Changing a nanobody against a cupin protein

The target is a cupin domain-containing protein from Actinomycetota.

Target sequence: MSNLFSNDDFSGTIDIAPGVRTRVLTRGSLMFSLVEIDDGAESPIHHHPEVQMGLVLEGAFERRQGDEVKILREGDGFYVPPDVPHGGRAIGGRCRILDVFSPPRDRYAKESETA

Starting nanobody, numbered sequentially along the chain: QVQLQESGGGLVQAGGSLRLSCAGSGRFNSSFILAWFRQAPGKEREFVSSIAYSVDYPVYRDSVKGRFTIARDNAANAVYLQMNSLKPEDTAVYYCAAFDSDEGQTYWGQGTQVTVSS

Structure prediction before any mutation:
Amino acid sequence: MSNLFSNDDFSGTIDIAPGVRTRVLTRGSLMFSLVEIDDGAESPIHHHPEVQMGLVLEGAFERRQGDEVKILREGDGFYVPPDVPHGGRAIGGRCRILDVFSPPRDRYAKESETA
Amino acid sequence: QVQLQESGGGLVQAGGSLRLSCAGSGRFNSSFILAWFRQAPGKEREFVSSIAYSVDYPVYRDSVKGRFTIARDNAANAVYLQMNSLKPEDTAVYYCAAFDSDEGQTYWGQGTQVTVSS
Repeated sequence: MSNLFSNDDFSGTIDIAPGVRTRVLTRGSLMFSLVEIDDGAESPIHHHPEVQMGLVLEGAFERRQGDEVKILREGDGFYVPPDVPHGGRAIGGRCRILDVFSPPRDRYAKESETA
Repeated sequence: QVQLQESGGGLVQAGGSLRLSCAGSGRFNSSFILAWFRQAPGKEREFVSSIAYSVDYPVYRDSVKGRFTIARDNAANAVYLQMNSLKPEDTAVYYCAAFDSDEGQTYWGQGTQVTVSS
């Protein structure tokens, strides 16, 4: 198995919420999650024990995290400590975000094995 | 298992209104998010609006905010979309969807055609 991978190595599409979907790839203790959010769609507020870091790849995302609200644009990012509530919505068009989880999200483990 | 049936589509003049209805044959519960999507010919299906079963927190794509209102009636096992100030760009087949967040499963209706003439 190569530690250099392509887009085709990511999982099939996983629905997260209406208008929100992801594809994932796991290597070791890290999981990538390529999130796509339709214009105006919302990732509902949720929390999880896995730490998360993310980066906006395309569009703008109104991020709600803990007590903070901020509009994040291409190149902006965030860090989520364990169990901090977070979510947000795409504004002004489709939004794409790269998330990194450590350890890999158990929720997605089944899908990361095969598509 | 949930089955969804849309109704209320039709032909309307620009500036007019329509109210779409979606009836579910299976019970919704607190894990569900109810939604409307639409698909114009030659385009991908796109999100329009959603509302959680247990929380009155509607979400809208930006292009329909202020014109469309989503509502749910949990007793009737139904979700609605009031569409006002309709534009030709709103022309599409409108789909009801129910997303079960516990199962990660989306149920889709068959769609209802909305046509907005100039």

All structures here are computed, and every gain or loss in binding is a prediction rather than a measurement.

Q: What does Ser50Phe do in the binder's CDR2 loop?

A: It is predicted to be very harmful. Ser50 rests against target Pro18, and with phenylalanine there the nanobody has no reliable placement. The large ring probably lacks room. The starting design remains the template, the best design so far and the base for the next round.

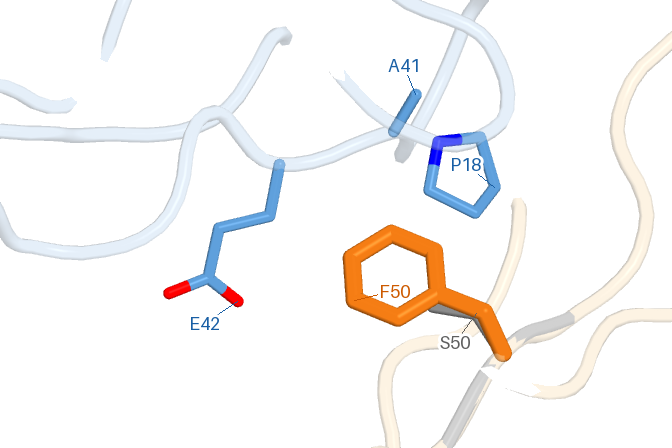
Ser50Phe laid onto the template's pose near target Pro18, Ala41 and Glu42, with the old side chain gray, the new one orange and target residues blue. Dashes in these pictures mark polar contacts in a single prediction; a bond that most other predictions lack is treated as absent in the text.

Q: How does Phe99Tyr fare in the binder's CDR3?

A: This too is predicted to be very harmful, and is dropped. Phe99 lies along target Asp15, Ile16, Ala17 and Pro18. Tyrosine adds only a hydroxyl, yet no convincing complex emerges, suggesting that the site accommodates a longer, polar-tipped ring poorly.

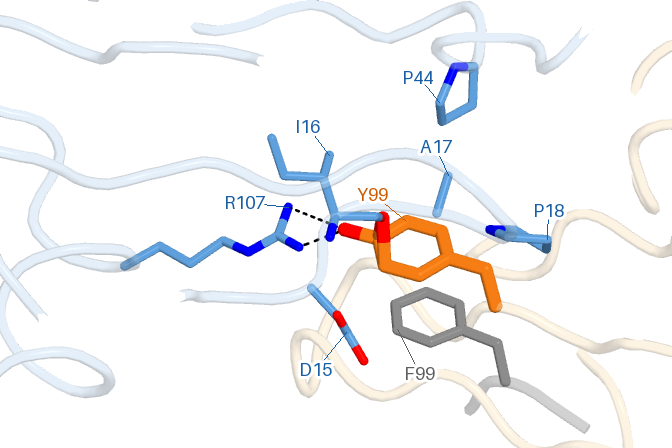
Phe99Tyr beside target Asp15 through Pro18, Pro44 and Arg107.

Q: What if Ser50Tyr and Phe99Leu come together?

A: The pair is predicted to be strongly harmful, so the template stands. Both original residues touch target Pro18, and replacing them leaves the binding arrangement uncertain. Crowding at position 50 or losing the ring at 99 could be responsible.

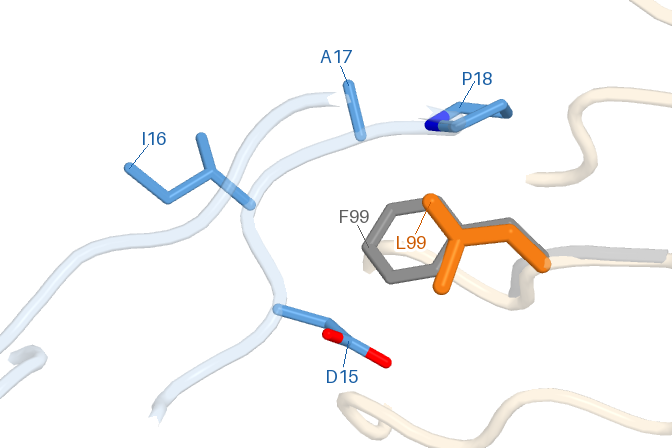
Phe99Leu overlaid on the template's pose, with target Asp15 through Pro18.

Q: What comes of Ser101Arg in CDR3?

A: Arginine is predicted to be helpful and joins the template. Old and new residues alike only graze target Arg107, so the contacts do not explain the gain.

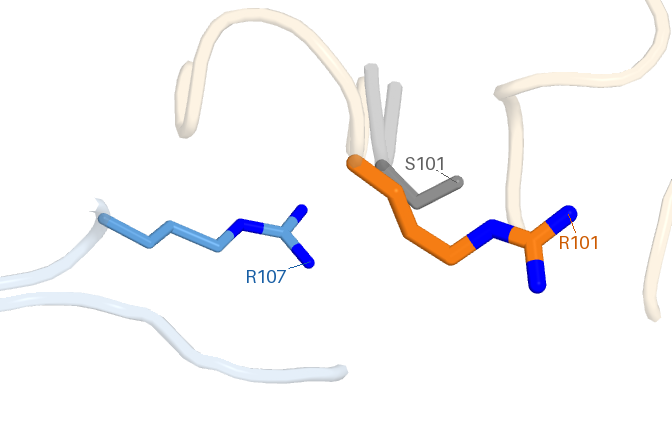
Ser101Arg near target Arg107.

Q: And Gly104Leu, further along that loop?

A: The change is predicted to be helpful and is kept. Glycine scarcely reaches target Glu111, whereas leucine settles against both Arg107 and Glu111 on a target helix. These charged residues have hydrocarbon stems, which plausibly offer leucine a nonpolar surface. Binder Phe47 also picks up contact with target Gly19.

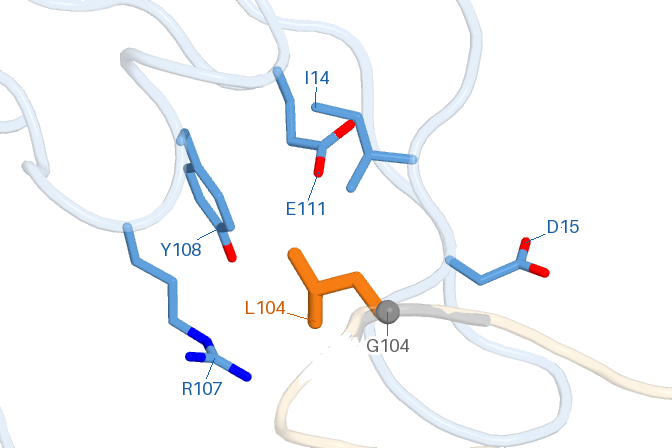
Gly104Leu among target Ile14, Arg107, Tyr108 and Glu111.

Q: What happens with Asp102Ile and Leu104Ile, both in CDR3?

A: Together they are predicted to be very harmful, and neither is kept. Position 102 loses its faint contact with target Arg107. Ile104 meets target Ile14 and Arg107 but lets go of Glu111, and binder Phe47 leaves target Gly19. Isoleucine branches closer to the backbone than leucine and may fit less well, though either change could cause the loss.

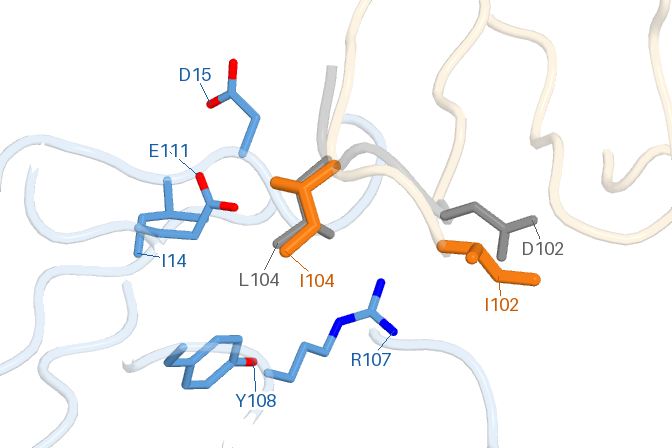
Asp102Ile and Leu104Ile with target Ile14, Arg107 and Glu111.

Q: How about Ala52Tyr in CDR2 with Phe99His in CDR3?

A: This combination is predicted to be helpful, and both changes enter the template. His99 keeps phenylalanine's contacts from target Asp15 to Pro18 and adds a hydrogen bond to the Ile16 backbone. Tyr52 brushes target Pro44, where alanine had no lasting contact. A compact ring that can hydrogen-bond seems well suited to this target strand, but the round does not separate the two changes.

The binder's framework contacts also rearrange. Its Phe37 now touches target Asp38, and its Arg45 forms a salt bridge with that aspartate while nearing the target's like-charged Arg21. Binder Phe47 gives up target Pro18, Gly19 and Asp38.

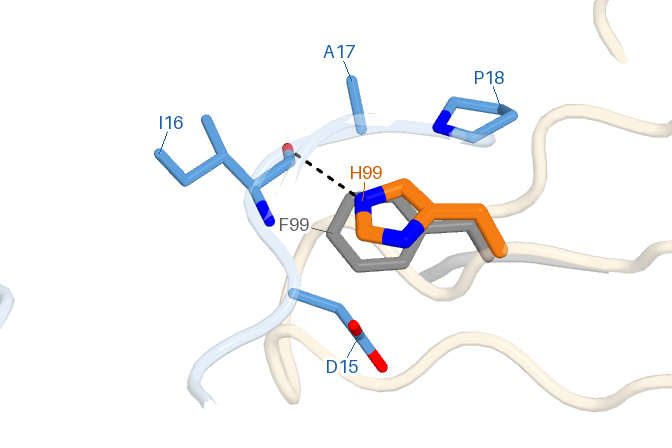
Phe99His alongside target Asp15, Ile16, Ala17 and Pro18.

Q: What do Ile33Leu and Ala35Leu do in CDR1?

A: They are predicted to be highly harmful and are discarded. In the template, Ile33 presses on target Pro18 and Ala35 just reaches it. The variant cannot be placed with confidence, perhaps because altered branching or added bulk spoils the fit around the proline.

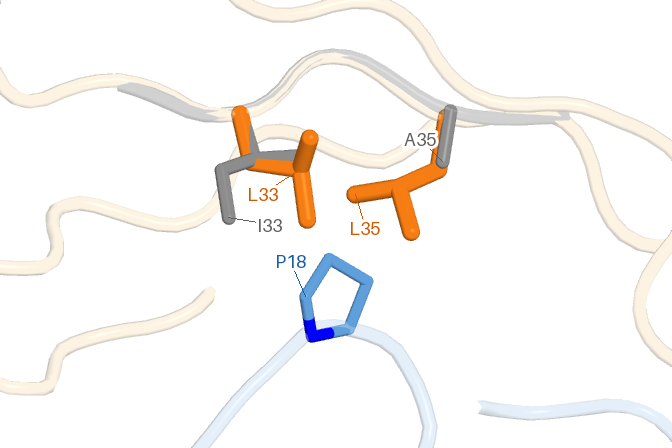
Ile33Leu and Ala35Leu overlaid on the template's pose near target Pro18.

Q: What follows from Tyr53Trp in CDR2 and Gln105Arg in CDR3?

A: Predicted to be helpful, the pair is carried forward. Neither ring at position 53 holds a steady target contact, and position 105 only skims target Asp15 before and after. Arginine might be attracted to that acid, but the contacts show no clear cause.

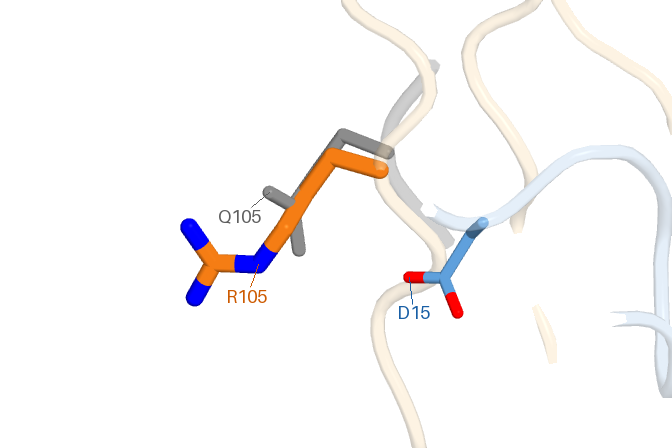
Gln105Arg near target Asp15.

Q: How do His99Tyr and Arg105Asn fare together?

A: The template stays, as they are predicted to be very harmful. Tyr99 covers the same target stretch as histidine, hydrogen-bonding to the backbone of Asp15 as well as Ile16. Asn105, like arginine, hardly touches target Asp15. Binder Thr106 gains a hydrogen bond to that aspartate, while binder Glu44 loses its bond to the target's Arg94 backbone. The result echoes the earlier tyrosine at 99, although removing Arg105 may also matter. New hydrogen bonds do not guarantee better predicted binding.

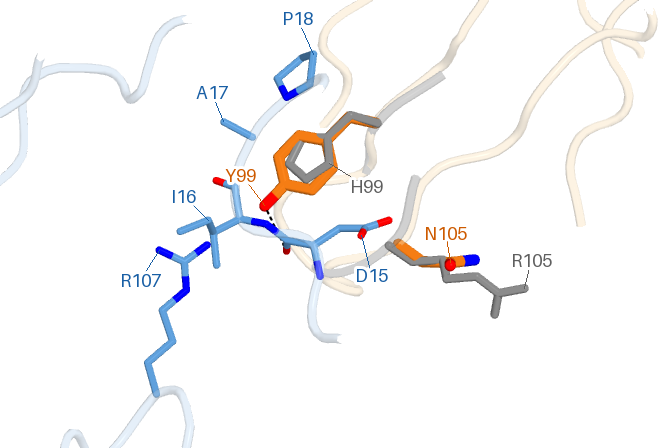
His99Tyr and Arg105Asn with target Asp15 through Pro18 and Arg107.

Q: What is the effect of Pro58Thr in CDR2?

A: It is predicted to be harmless but brings no gain, so proline stays. Neither residue consistently touches the target, which fits the neutral result.

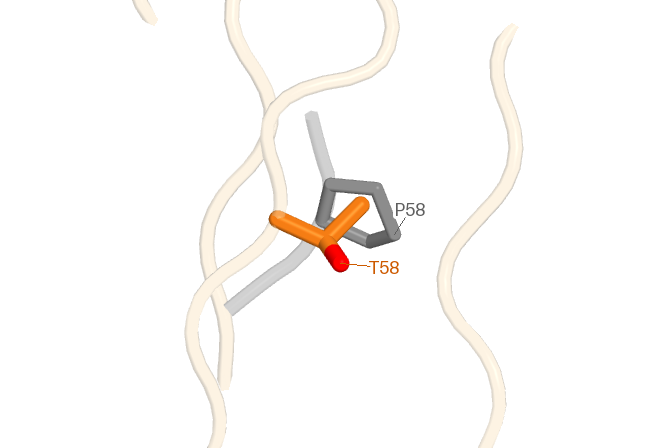
Pro58Thr, with no target residue close enough to draw.

Q: What about Ile33Phe in CDR1?

A: Phenylalanine here is predicted to be very harmful and is rejected. It still contacts target Pro18, but binder Leu104 loses the backbone hydrogen bond it makes with target Asp15 in the template. The larger ring may disturb how CDR3 sits.

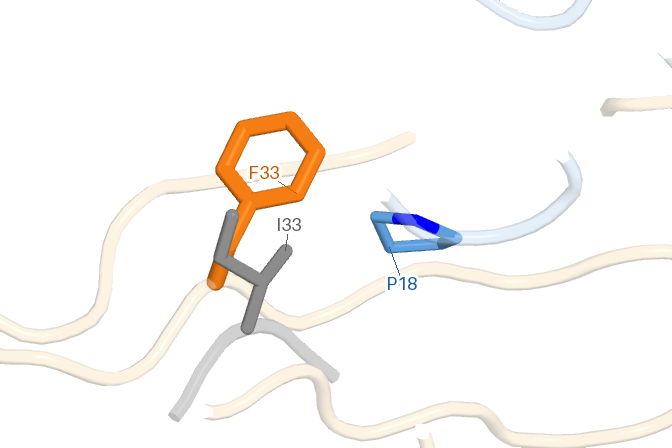
Ile33Phe against target Pro18.

Q: What if Leu104Ile is paired with Arg105Tyr?

A: This pairing is predicted to be severely harmful, leaving the template unchanged. Leu104 touches target Ile14, Arg107 and Glu111 and bonds to the Asp15 backbone, whereas isoleucine retains only Arg107. Tyr105 loses arginine's light touch on target Asp15. Binder Tyr57 and Val59 gain contact with target Glu42, but binder Phe37 and Glu44 part from target Asp38 and Arg94, respectively. Ile104 is again a suspect, though it is not tested alone.

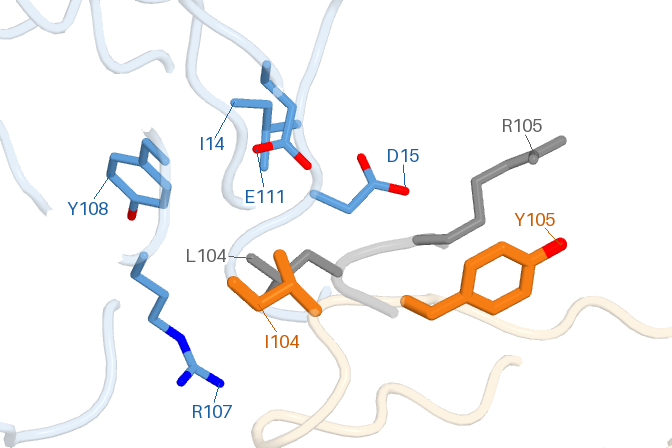
Leu104Ile and Arg105Tyr with target Ile14, Asp15, Arg107 and Glu111.

Q: What does Asp102Glu do in CDR3?

A: The longer acid is predicted to be harmless, with no advantage, and Asp102 remains. Both residues hydrogen-bond to target Arg107 through their own backbone, which may be why side-chain length matters little.

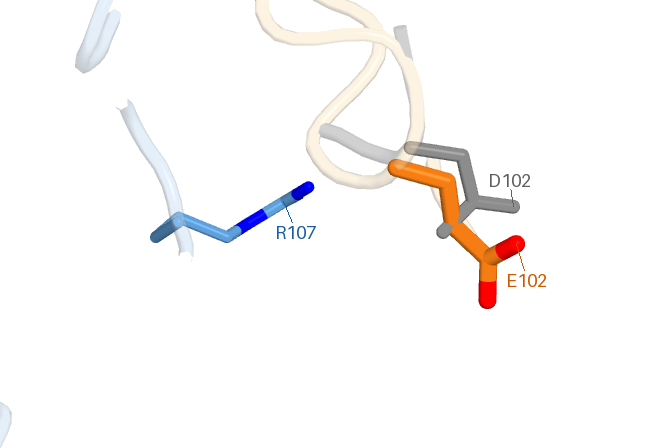
Asp102Glu beside target Arg107.

Q: How does the binder respond to His99Ile?

A: The change is predicted to be very harmful and is dropped. Isoleucine keeps target Ala17 and Pro18 but loses Asp15 and Ile16, including the hydrogen bond. The nanobody shifts, bringing its Phe47 and Ser50 onto target Pro18 and its Tyr57 to target Glu42, while its Phe37 and Glu44 leave target Asp38 and Arg94. A branched side chain apparently cannot cover the strand as a flat ring does.

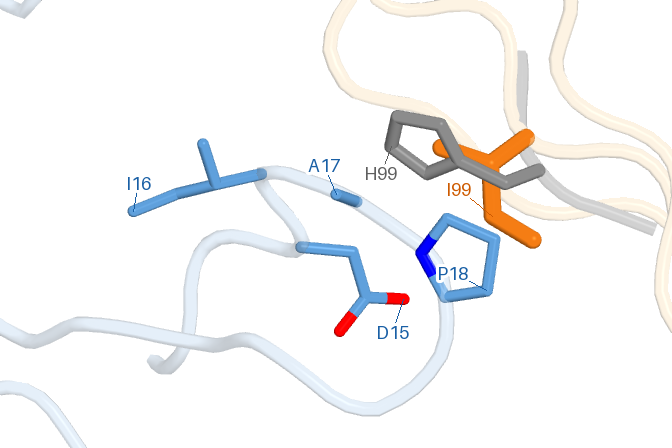
His99Ile beside target Asp15 through Pro18.

Q: And what comes of Leu104Arg?

A: It is predicted to be harmful, so leucine stays. Arginine preserves contact with target Ile14 and the backbone bond to Asp15, but trades Arg107 and Glu111 for Tyr108. Binder Arg101 also loses the hydrogen bond from its backbone to target Arg107. Repulsion from that target arginine may contribute.

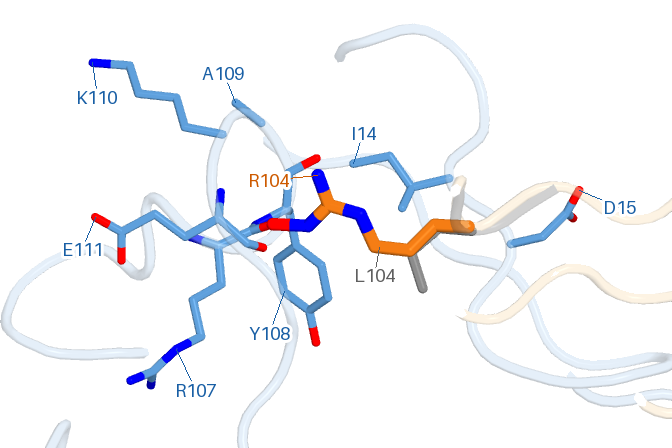
Leu104Arg near target Ile14, Asp15 and Arg107 through Glu111.

The best design is the template from the ninth round, carrying Ala52Tyr, Tyr53Trp, Phe99His, Ser101Arg, Gly104Leu and Gln105Arg. It is predicted to bind far better than the starting nanobody, and its interface is modelled with confidence.

Final sequence: QVQLQESGGGLVQAGGSLRLSCAGSGRFNSSFILAWFRQAPGKEREFVSSIYWSVDYPVYRDSVKGRFTIARDNAANAVYLQMNSLKPEDTAVYYCAAHDRDELRTYWGQGTQVTVSS

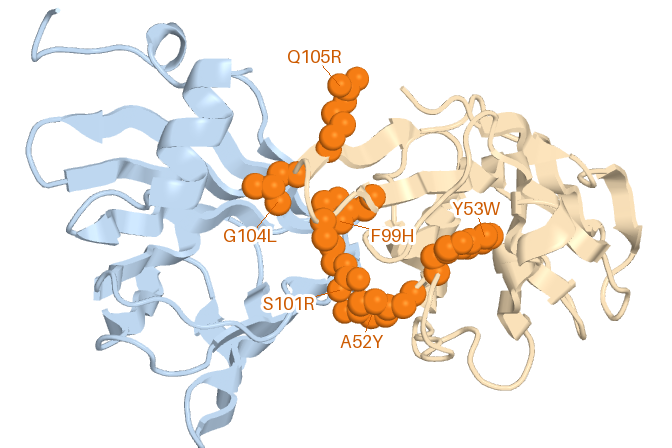
The final complex, with the target pale blue, the binder pale orange and side chains that differ from the start as orange spheres.

The predictions favor a binder that fits closely around target Pro18, using Ile33, Ala35 and Phe37 and keeping position 50 small. At binder position 99 they favor a compact ring, histidine or phenylalanine, lying along target Asp15 to Pro18. At 104 they favor leucine, which spans target Ile14 and the helix bearing Arg107 and Glu111. The binder's backbone contributes too, bonding to target Asp15 from positions 104 and 106 and to target Arg107 from 101 and 102. In the framework, Arg45 and Arg61 pair with target Asp38 and Asp39, Phe47 lies against target Gly40 and Ala41, and Glu44 holds target Arg94.

The changes to avoid are aromatic rings at binder positions 33 and 50, tyrosine or branched aliphatic residues at 99, and arginine or probably isoleucine at 104.